Our target was a bacterial nucleotidyltransferase, or possibly a single domain of it, with this sequence: MIDISSLKKAAASLERAVSRAKQSPRDTELRDAVIQRFECTYELCWKMLKRQLEAESANPSEIDGLSFKDLLRQGAERGIVRDVEVWFVYRDQRNITAHVYDEKKAASVYQTACQFLEDAQLLLKALEGRQK

The starting design was an 89-residue minibinder: DDDDEDDLEEEEEKLKKYIKFYIKKIEKSIENAIDVIEDAEDDDDDDDDDESAREIVEIIIKMIKKYKEILKEFIEQYKEVRRRRRRRQ

Co-folded model of the target and the binder:
């Protein structure tokens, strides 16, 4: 069994940030806060998925060497990840945040972060169900 | 040439914008870390909240370190552009 409490906390923080930003849609400080929490929560989603797969694997070292894409595909094979293709979109948008981005890209990442919240919550629910 | 002066001015303004951008990224990361720490202080069971909070803060610190290295690179470029503009002025 793995501890998913950090993902729970990060997703809750992202949810609060999204709620505040939607109430003040012209506030770029609130938008930027959402983008930062997207980055952090995305990393925790990957980290928790990796830990879960390692815990279920007879040979955890094989999981350690997987790329993000291979990790997601294995998660889908085991029923933990429902829509692999949308997670590729989240990865691409997270990579945009690693560099300077203009207002158009910031708006795009923000929209993706709002969608991502729902899939992060679905992943969290799937992980919770596997902690028996 | 006048184009060279305009190029240096444009480069200086671009570098200022990039420096401000990465300062903002660091600021937002620190705000998140503070929120996480403050939330952990309100819990009756410190062991579980400490571990969860520590894990989130470690990710944020890694992000800050990355932004800090990028920021240092742009600051060095900015200082060089400023030196070149002073010599031409």
């Amino acid at each position: 069994m793995i501890d998913i409490s950090s993902l729970k906390k990060a997703a809750a923080s992202l949810e609060r940030a999204v709620s505040r930003a939607k109430q003040s849609p012209r506030d770029t400080e609130l938008r930027d806060a959402v983008i930062q929490r997207f980055e952090c929560t995305y990393e925790l989603c990957w980290k928790m998925l990796k830990r879960q797969l390692e815990a279920e694997s007879a040979n955890p070292s094989e999981i350690d060497g997987l790329s993000f894409k291979d990790l997601l595909r294995q998660g889908a094979e085991r029923g933990i990840v429902r829509d692999v293709e949308v997670w590729f979109v989240y990865r691409d948008q997270r990579n945009i945040t690693a560099h300077v981005y203009d207002e158009k890209k910031a708006a795009s990442v923000y929209q993706t972060a709002c969608q991502f919240l729902e899939d992060a919550q679905l992943l969290l629910k799937a992980l919770e169900g596997r902690q028996k | 040439d006048d184009d060279d002066e305009d190029d240096l001015e444009e480069e200086e303004e671009k570098l200022k914008k990039y420096i401000k951008f990465y300062i903002k990224k660091i600021e937002k990361s620190i705000e998140n870390a503070i929120d996480v720490i403050e939330d952990a202080e309100d819990d009756d069971d410190d062991d579980d909240d400490d571990e969860s909070a520590r894990e989130i803060v470690e990710i944020i610190i890694k992000m800050i370190k990355k932004y800090k290295e990028i920021l240092k690179e742009f600051i060095e470029q900015y200082k060089e552009v400023r030196r070149r503009r002073r010599r031409r002025q």

The site was mostly helical. It included the target's S6 and K9 near the N-terminus, a stretch from E29 to R51 with many charged residues, and a loop from T97 to Y101. The binder met it with two helices. The first lay against the target's loop, E29 and Q36, while the second covered the target's S6, K9, E43 and L44.

All the structures and binding effects you will meet here were computed, and none was tested by experiment.

## Trial 1: D49K

With D49K, in the second helix, the design ranked worse than the start. The aspartate had formed a salt bridge with the target's K9, which the lysine only grazed. Putting like charges together may have been the cost, and the starting design remained the current lead.

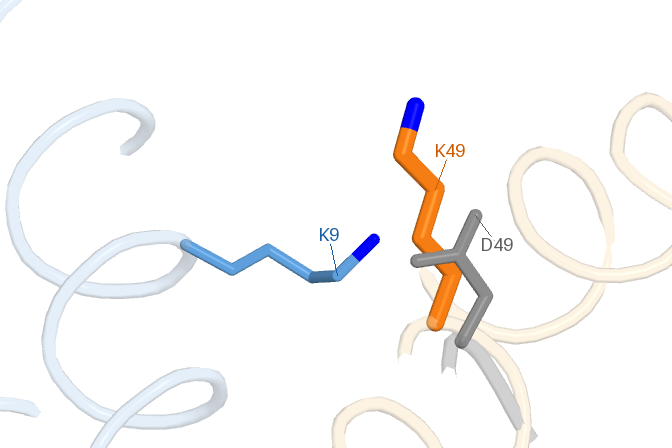
D49K beside the target's K9, with the old side chain in gray, the new one in orange and the target residue in blue. Each close-up shows one of several predicted models, with close polar atoms joined by dashes; the text goes by what most predictions agree on, which may be fewer bonds.

## Trial 2: F21K

F21K, in the first helix, was predicted to be neutral. The phenylalanine had rested against the target's H99, V100 and Y101. Of these, lysine kept only Y101, and it came near the target's positively charged R31. The binder's Y22 shifted from V100 to Y101 on the target, so rearrangement may have compensated. The swap was set aside.

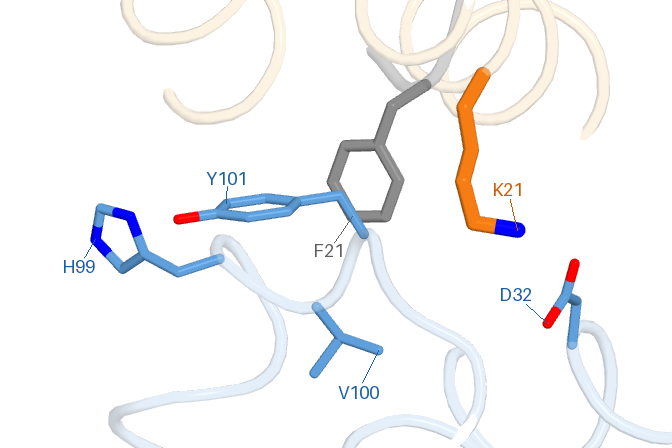
F21K with the target's D32, H99, V100 and Y101.

## Trial 3: K66F

K66F, in the second helix, made a poorer predicted binder. The lysine had just brushed the target's A98, and phenylalanine settled against it. Elsewhere, though, the binder's F21 and Y22 lost packing with the target's H99 and V100, respectively. Perhaps the ring disturbed the fit along the loop.

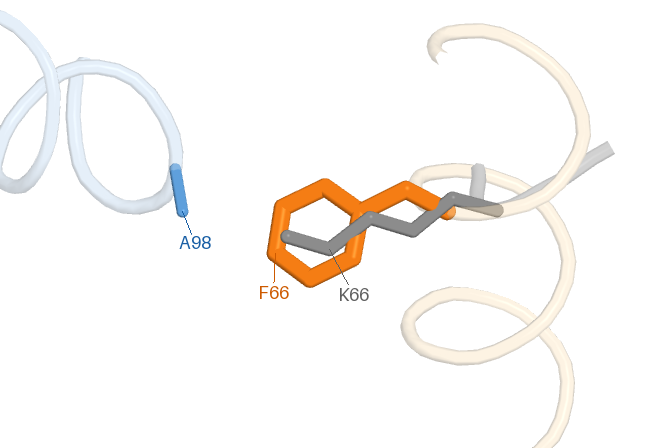
K66F next to the target's A98.

## Trial 4: K66Q

With K66Q, computed binding went down too. Glutamine found no lasting partner, and the same loop contacts disappeared. Since an aromatic and a polar replacement both did this, losing the lysine, possibly its charge, seemed a better explanation than bulk. Neither swap was kept.

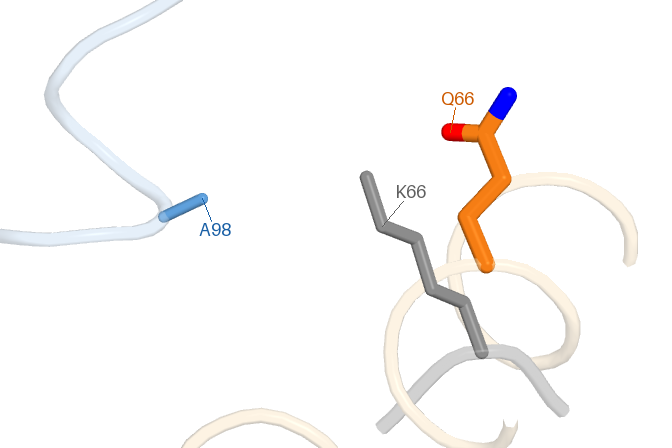
K66Q next to the target's A98.

## Trial 5: Y18F

Y18F, in the first helix, ranked about level with the current lead. Both rings lay against the target's V100, suggesting that the tyrosine hydroxyl contributed little there. Tyrosine stayed.

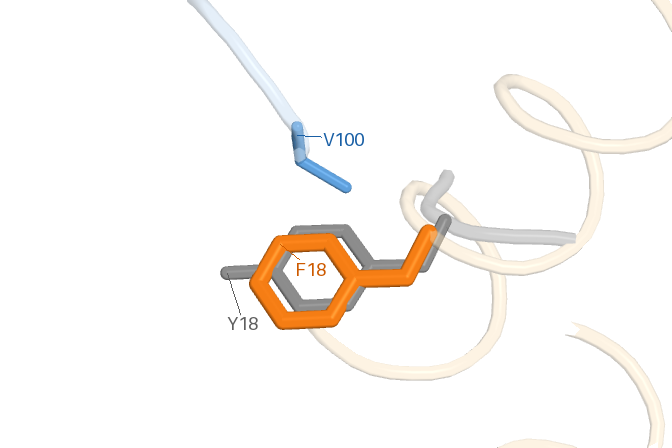
Y18F beside the target's V100.

## Trial 6: S29L

S29L, further along the first helix, was predicted to be beneficial. Serine had hardly reached the target's Q36, whereas leucine packed against it. Glutamine has a polar tip, but its methylene groups offer a surface that a nonpolar side chain can cover, which plausibly helped. The binder's Y18 and Y22 also moved their packing from the target's V100 to Y101. This design became the current lead.

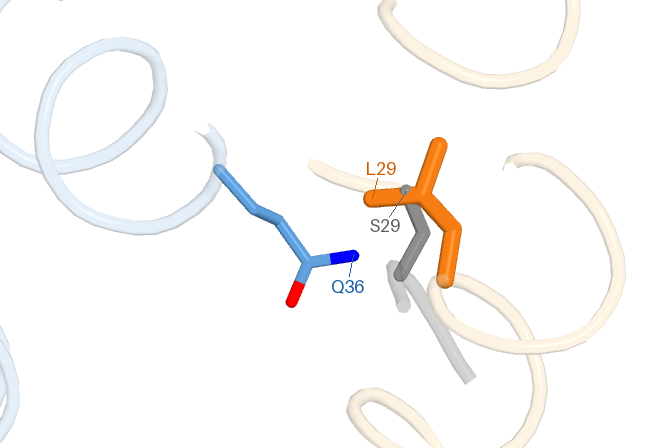
S29L beside the target's Q36.

## Trial 7: K28R

Next door, K28R left computed binding essentially unchanged. Lysine had formed a salt bridge with the target's E29, and arginine reached both E29 and D32. Why no gain? Charged groups give up favorable contact with water when they pair, which may have offset the added bridge. The swap was not kept.

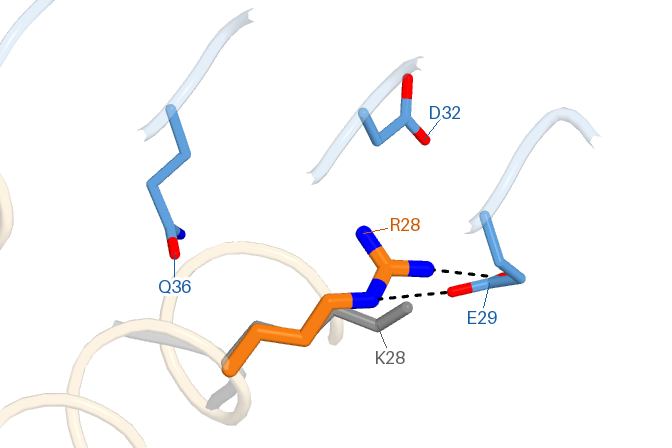
K28R with the target's E29, D32 and Q36.

## Trial 8: K24S

K24S, also in the first helix, was predicted to be neutral. In the current lead this lysine only skimmed the target's E29, and serine made no persistent contact. There was apparently little to lose, and the lysine stayed.

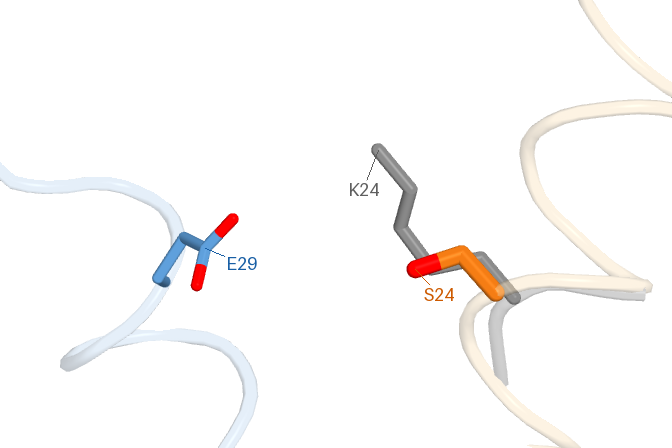
K24S near the target's E29.

## Trial 9: D49W

D49W ranked about the same as the current lead and was set aside. The salt bridge to the target's K9 vanished, and tryptophan found nothing steady in its place. That bridge therefore looked dispensable, hinting that the trouble with D49K had been its positive charge, although that trial preceded S29L.

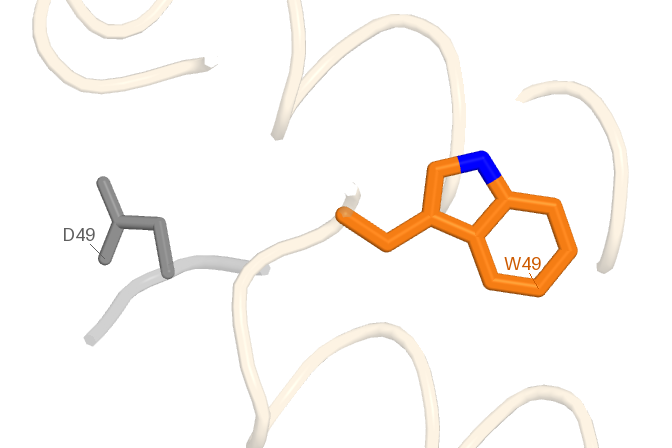
D49W, with the old binder laid onto the new pose and no target residue close enough to draw.

## Trial 10: D49E

With D49E, computed binding again held steady. Glutamate preserved the negative charge but made only glancing contact with the target's K9, further suggesting that a firm bridge was unnecessary. Aspartate was retained.

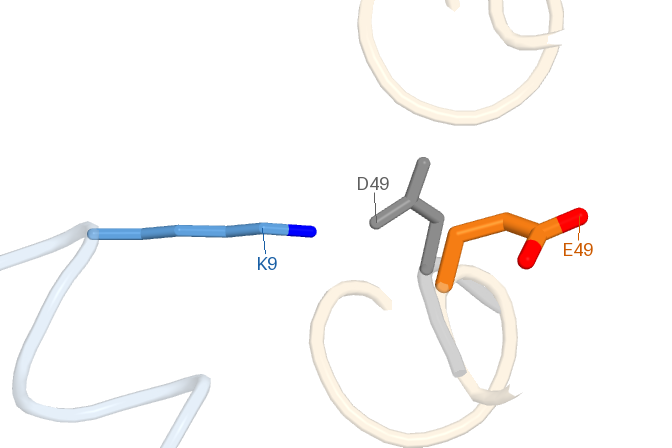
D49E near the target's K9.

## Trial 11: F74M

F74M, in the second helix, gave neither a better nor a poorer predicted binder. Phenylalanine had leaned against the target's Y101, while methionine had no stable contact. This meeting of rings probably added little, but the current lead kept it.

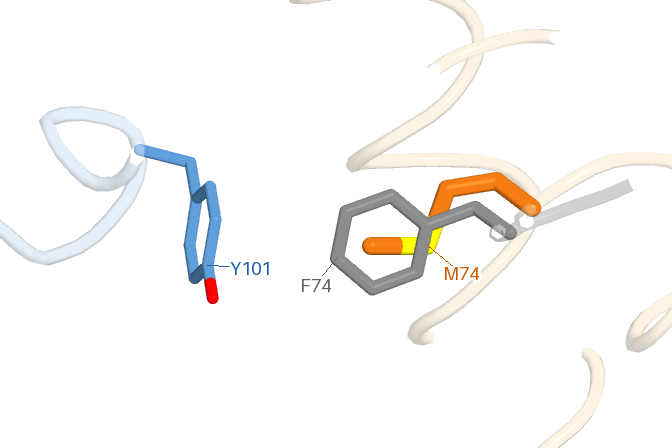
F74M beside the target's Y101.

## Trial 12: Y67L

Y67L, on the same helix, was predicted to be neutral. Tyrosine had hydrogen-bonded to the target's E39 and the backbone of T97, and had lain against E39 and A98. Leucine retained only the A98 contact. The hydrogen bonds may have been worth little more than bonds to water. The swap was not carried forward.

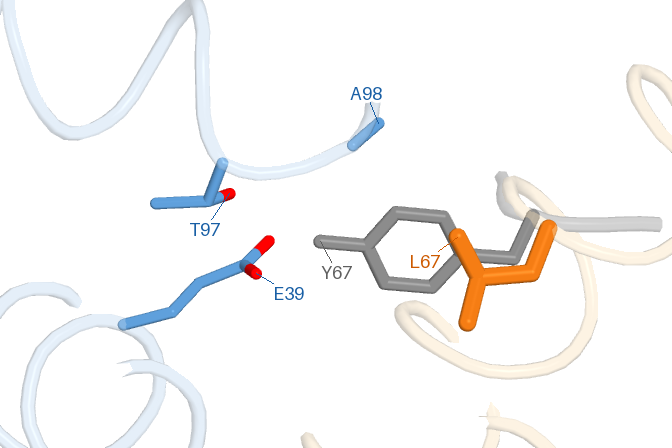
Y67L with the target's E39, T97 and A98.

## Trial 13: I59K

I59K, in the second helix, ranked far worse and was dropped. Isoleucine had nestled against the target's C40, E43 and L44. With lysine, the binder could not be placed reliably, so there were no new contacts to interpret. A likely explanation was that this partly nonpolar patch could not accommodate a buried charge, even with a glutamate nearby.

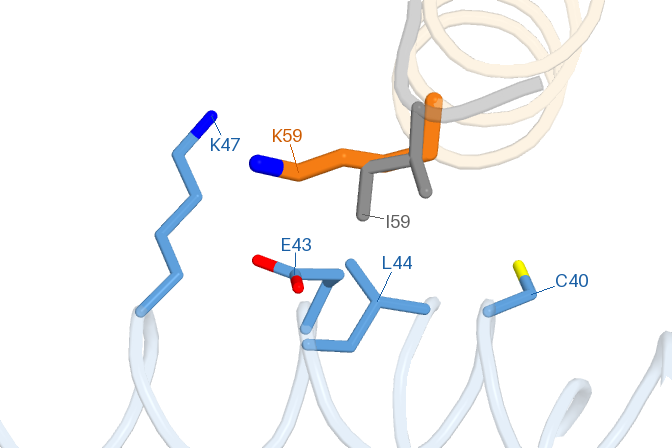
I59K with the target's C40, E43, L44 and K47.

## Trial 14: K25L

With K25L, in the first helix, the design was predicted to bind more tightly. Lysine had made only faint contact with the target's Q36 and V100. Leucine sat against Q36, with a backbone hydrogen bond to it as well. One turn from the binder's L29, it seemed to extend the nonpolar cover over that glutamine. S29L/K25L became the current lead.

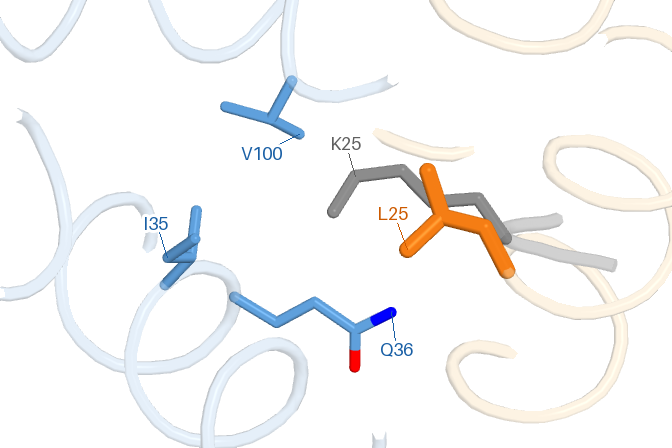
K25L with the target's I35, Q36 and V100.

## Trial 15: K24H

K24H made no appreciable difference to computed binding. A salt bridge with the target's E29 gave way to a hydrogen bond and packing with the same residue. Together with the serine result, this suggested a tolerant position, and lysine remained.

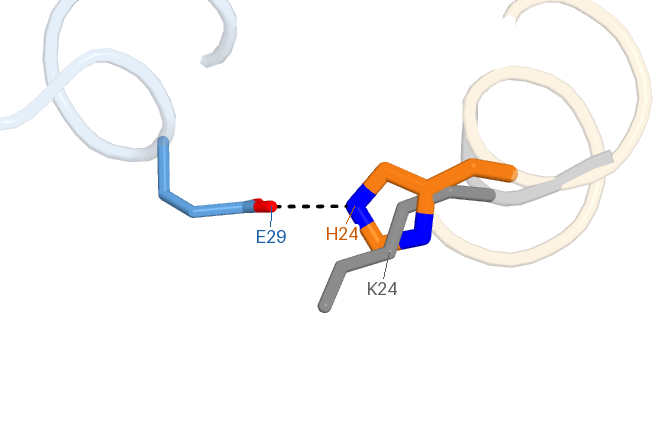
K24H beside the target's E29.

## Trial 16: E55K

E55K, in the second helix, was predicted to be deleterious. Glutamate had made a hydrogen bond to the target's S6 and a salt bridge to its R51. Lysine lost both and brought a positive charge close to that arginine. It did pair with the target's D3, but apparently that was not enough, and the swap was dropped.

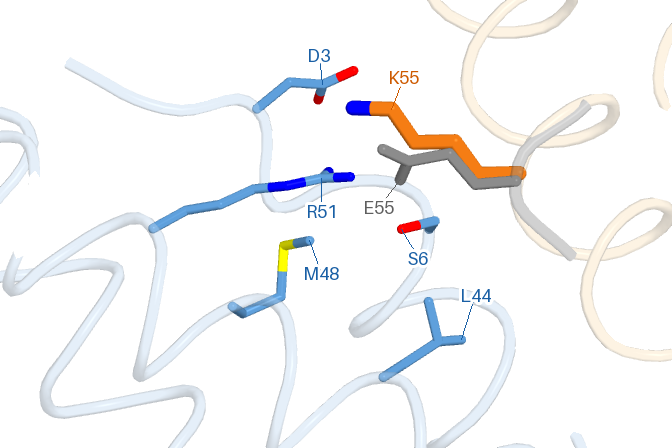
E55K with the target's D3, S6, L44, M48 and R51.

## Trial 17: F21K

F21K, now added to S29L/K25L, produced a better predicted binder. Lysine preserved the phenylalanine's contacts with the target's V100 and Y101 and added a salt bridge to its D32. The binder's Y22 gained hydrogen bonds to the loop backbone, while its L25 shifted its packing from the target's Q36 to D32.

Recall that this very swap had been neutral in the starting design. The leucines may have changed the local fit or charge enough for the lysine to use both its hydrocarbon stem and its charged tip. S29L/K25L/F21K became the current lead.

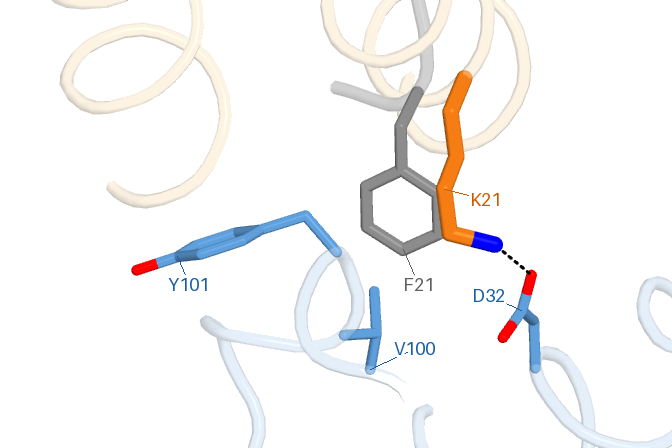
F21K with the target's D32, V100 and Y101.

## Trial 18: K28L

K28L ranked on a par with the current lead and was not kept. Lysine now only grazed the target's E29 and Q36, and leucine was similarly loose against those residues and D32. Unlike the leucines at binder positions 25 and 29, it seemed to have no surface to settle on.

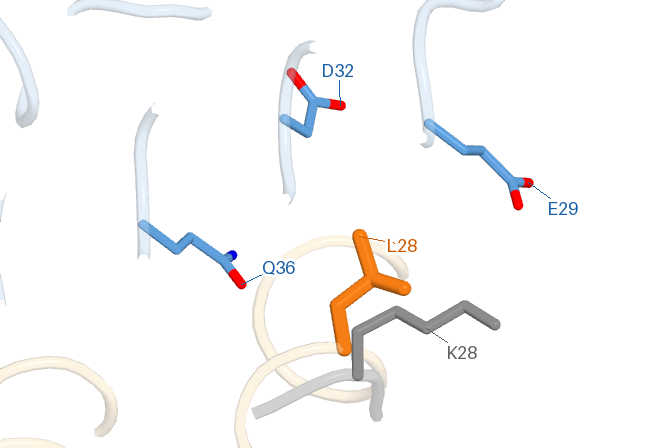
K28L with the target's E29, D32 and Q36.

## Trial 19: S52A

S52A, in the second helix, was predicted to be neutral. Serine had fitted against the target's S5 and S6 and hydrogen-bonded to the S6 backbone. Alanine lost that bond but kept the packing and extended it to the target's K9, perhaps an even trade. Serine stayed.

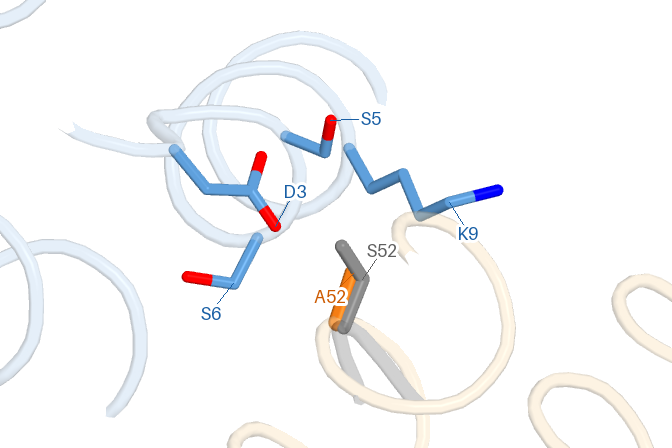
S52A with the target's D3, S5, S6 and K9.

## The final design and its lessons

The best design carried F21K/K25L/S29L. It ranked far better than the start, and its interface was predicted with confidence.

Here is its sequence: DDDDEDDLEEEEEKLKKYIKKYIKLIEKLIENAIDVIEDAEDDDDDDDDDESAREIVEIIIKMIKKYKEILKEFIEQYKEVRRRRRRRQ

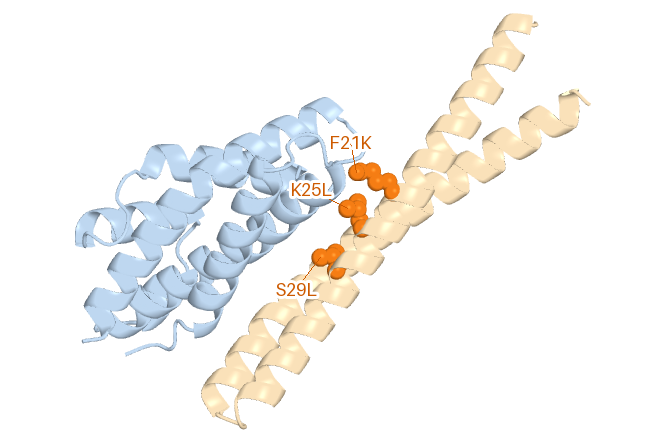
The final complex, with the target in pale blue, the binder in pale orange and the side chains changed by F21K/K25L/S29L as orange spheres.

So what did this target want? On the binder's first helix, the predictions favored leucines at 25 and 29, covering the target's D32 and Q36. With those in place, they favored lysine at 21, long enough to lie along the target's V100 and Y101 while pairing with D32.

On the second helix, they favored keeping the nonpolar isoleucine at 59 against the target's C40, E43 and L44, and the acidic glutamate at 55 facing its S6 and R51. At binder position 66 they preferred lysine, which in the final model paired with the target's E39.

Binder positions 18, 24, 28, 52, 67 and 74 tolerated the swaps tried, and gaining or losing a polar contact often changed little. The changes to avoid, by these predictions, were replacing the binder's K66 with phenylalanine or glutamine, placing a positive charge at 49 or 55 opposite the target's K9 or R51, and above all putting lysine in place of the nonpolar side chain at 59.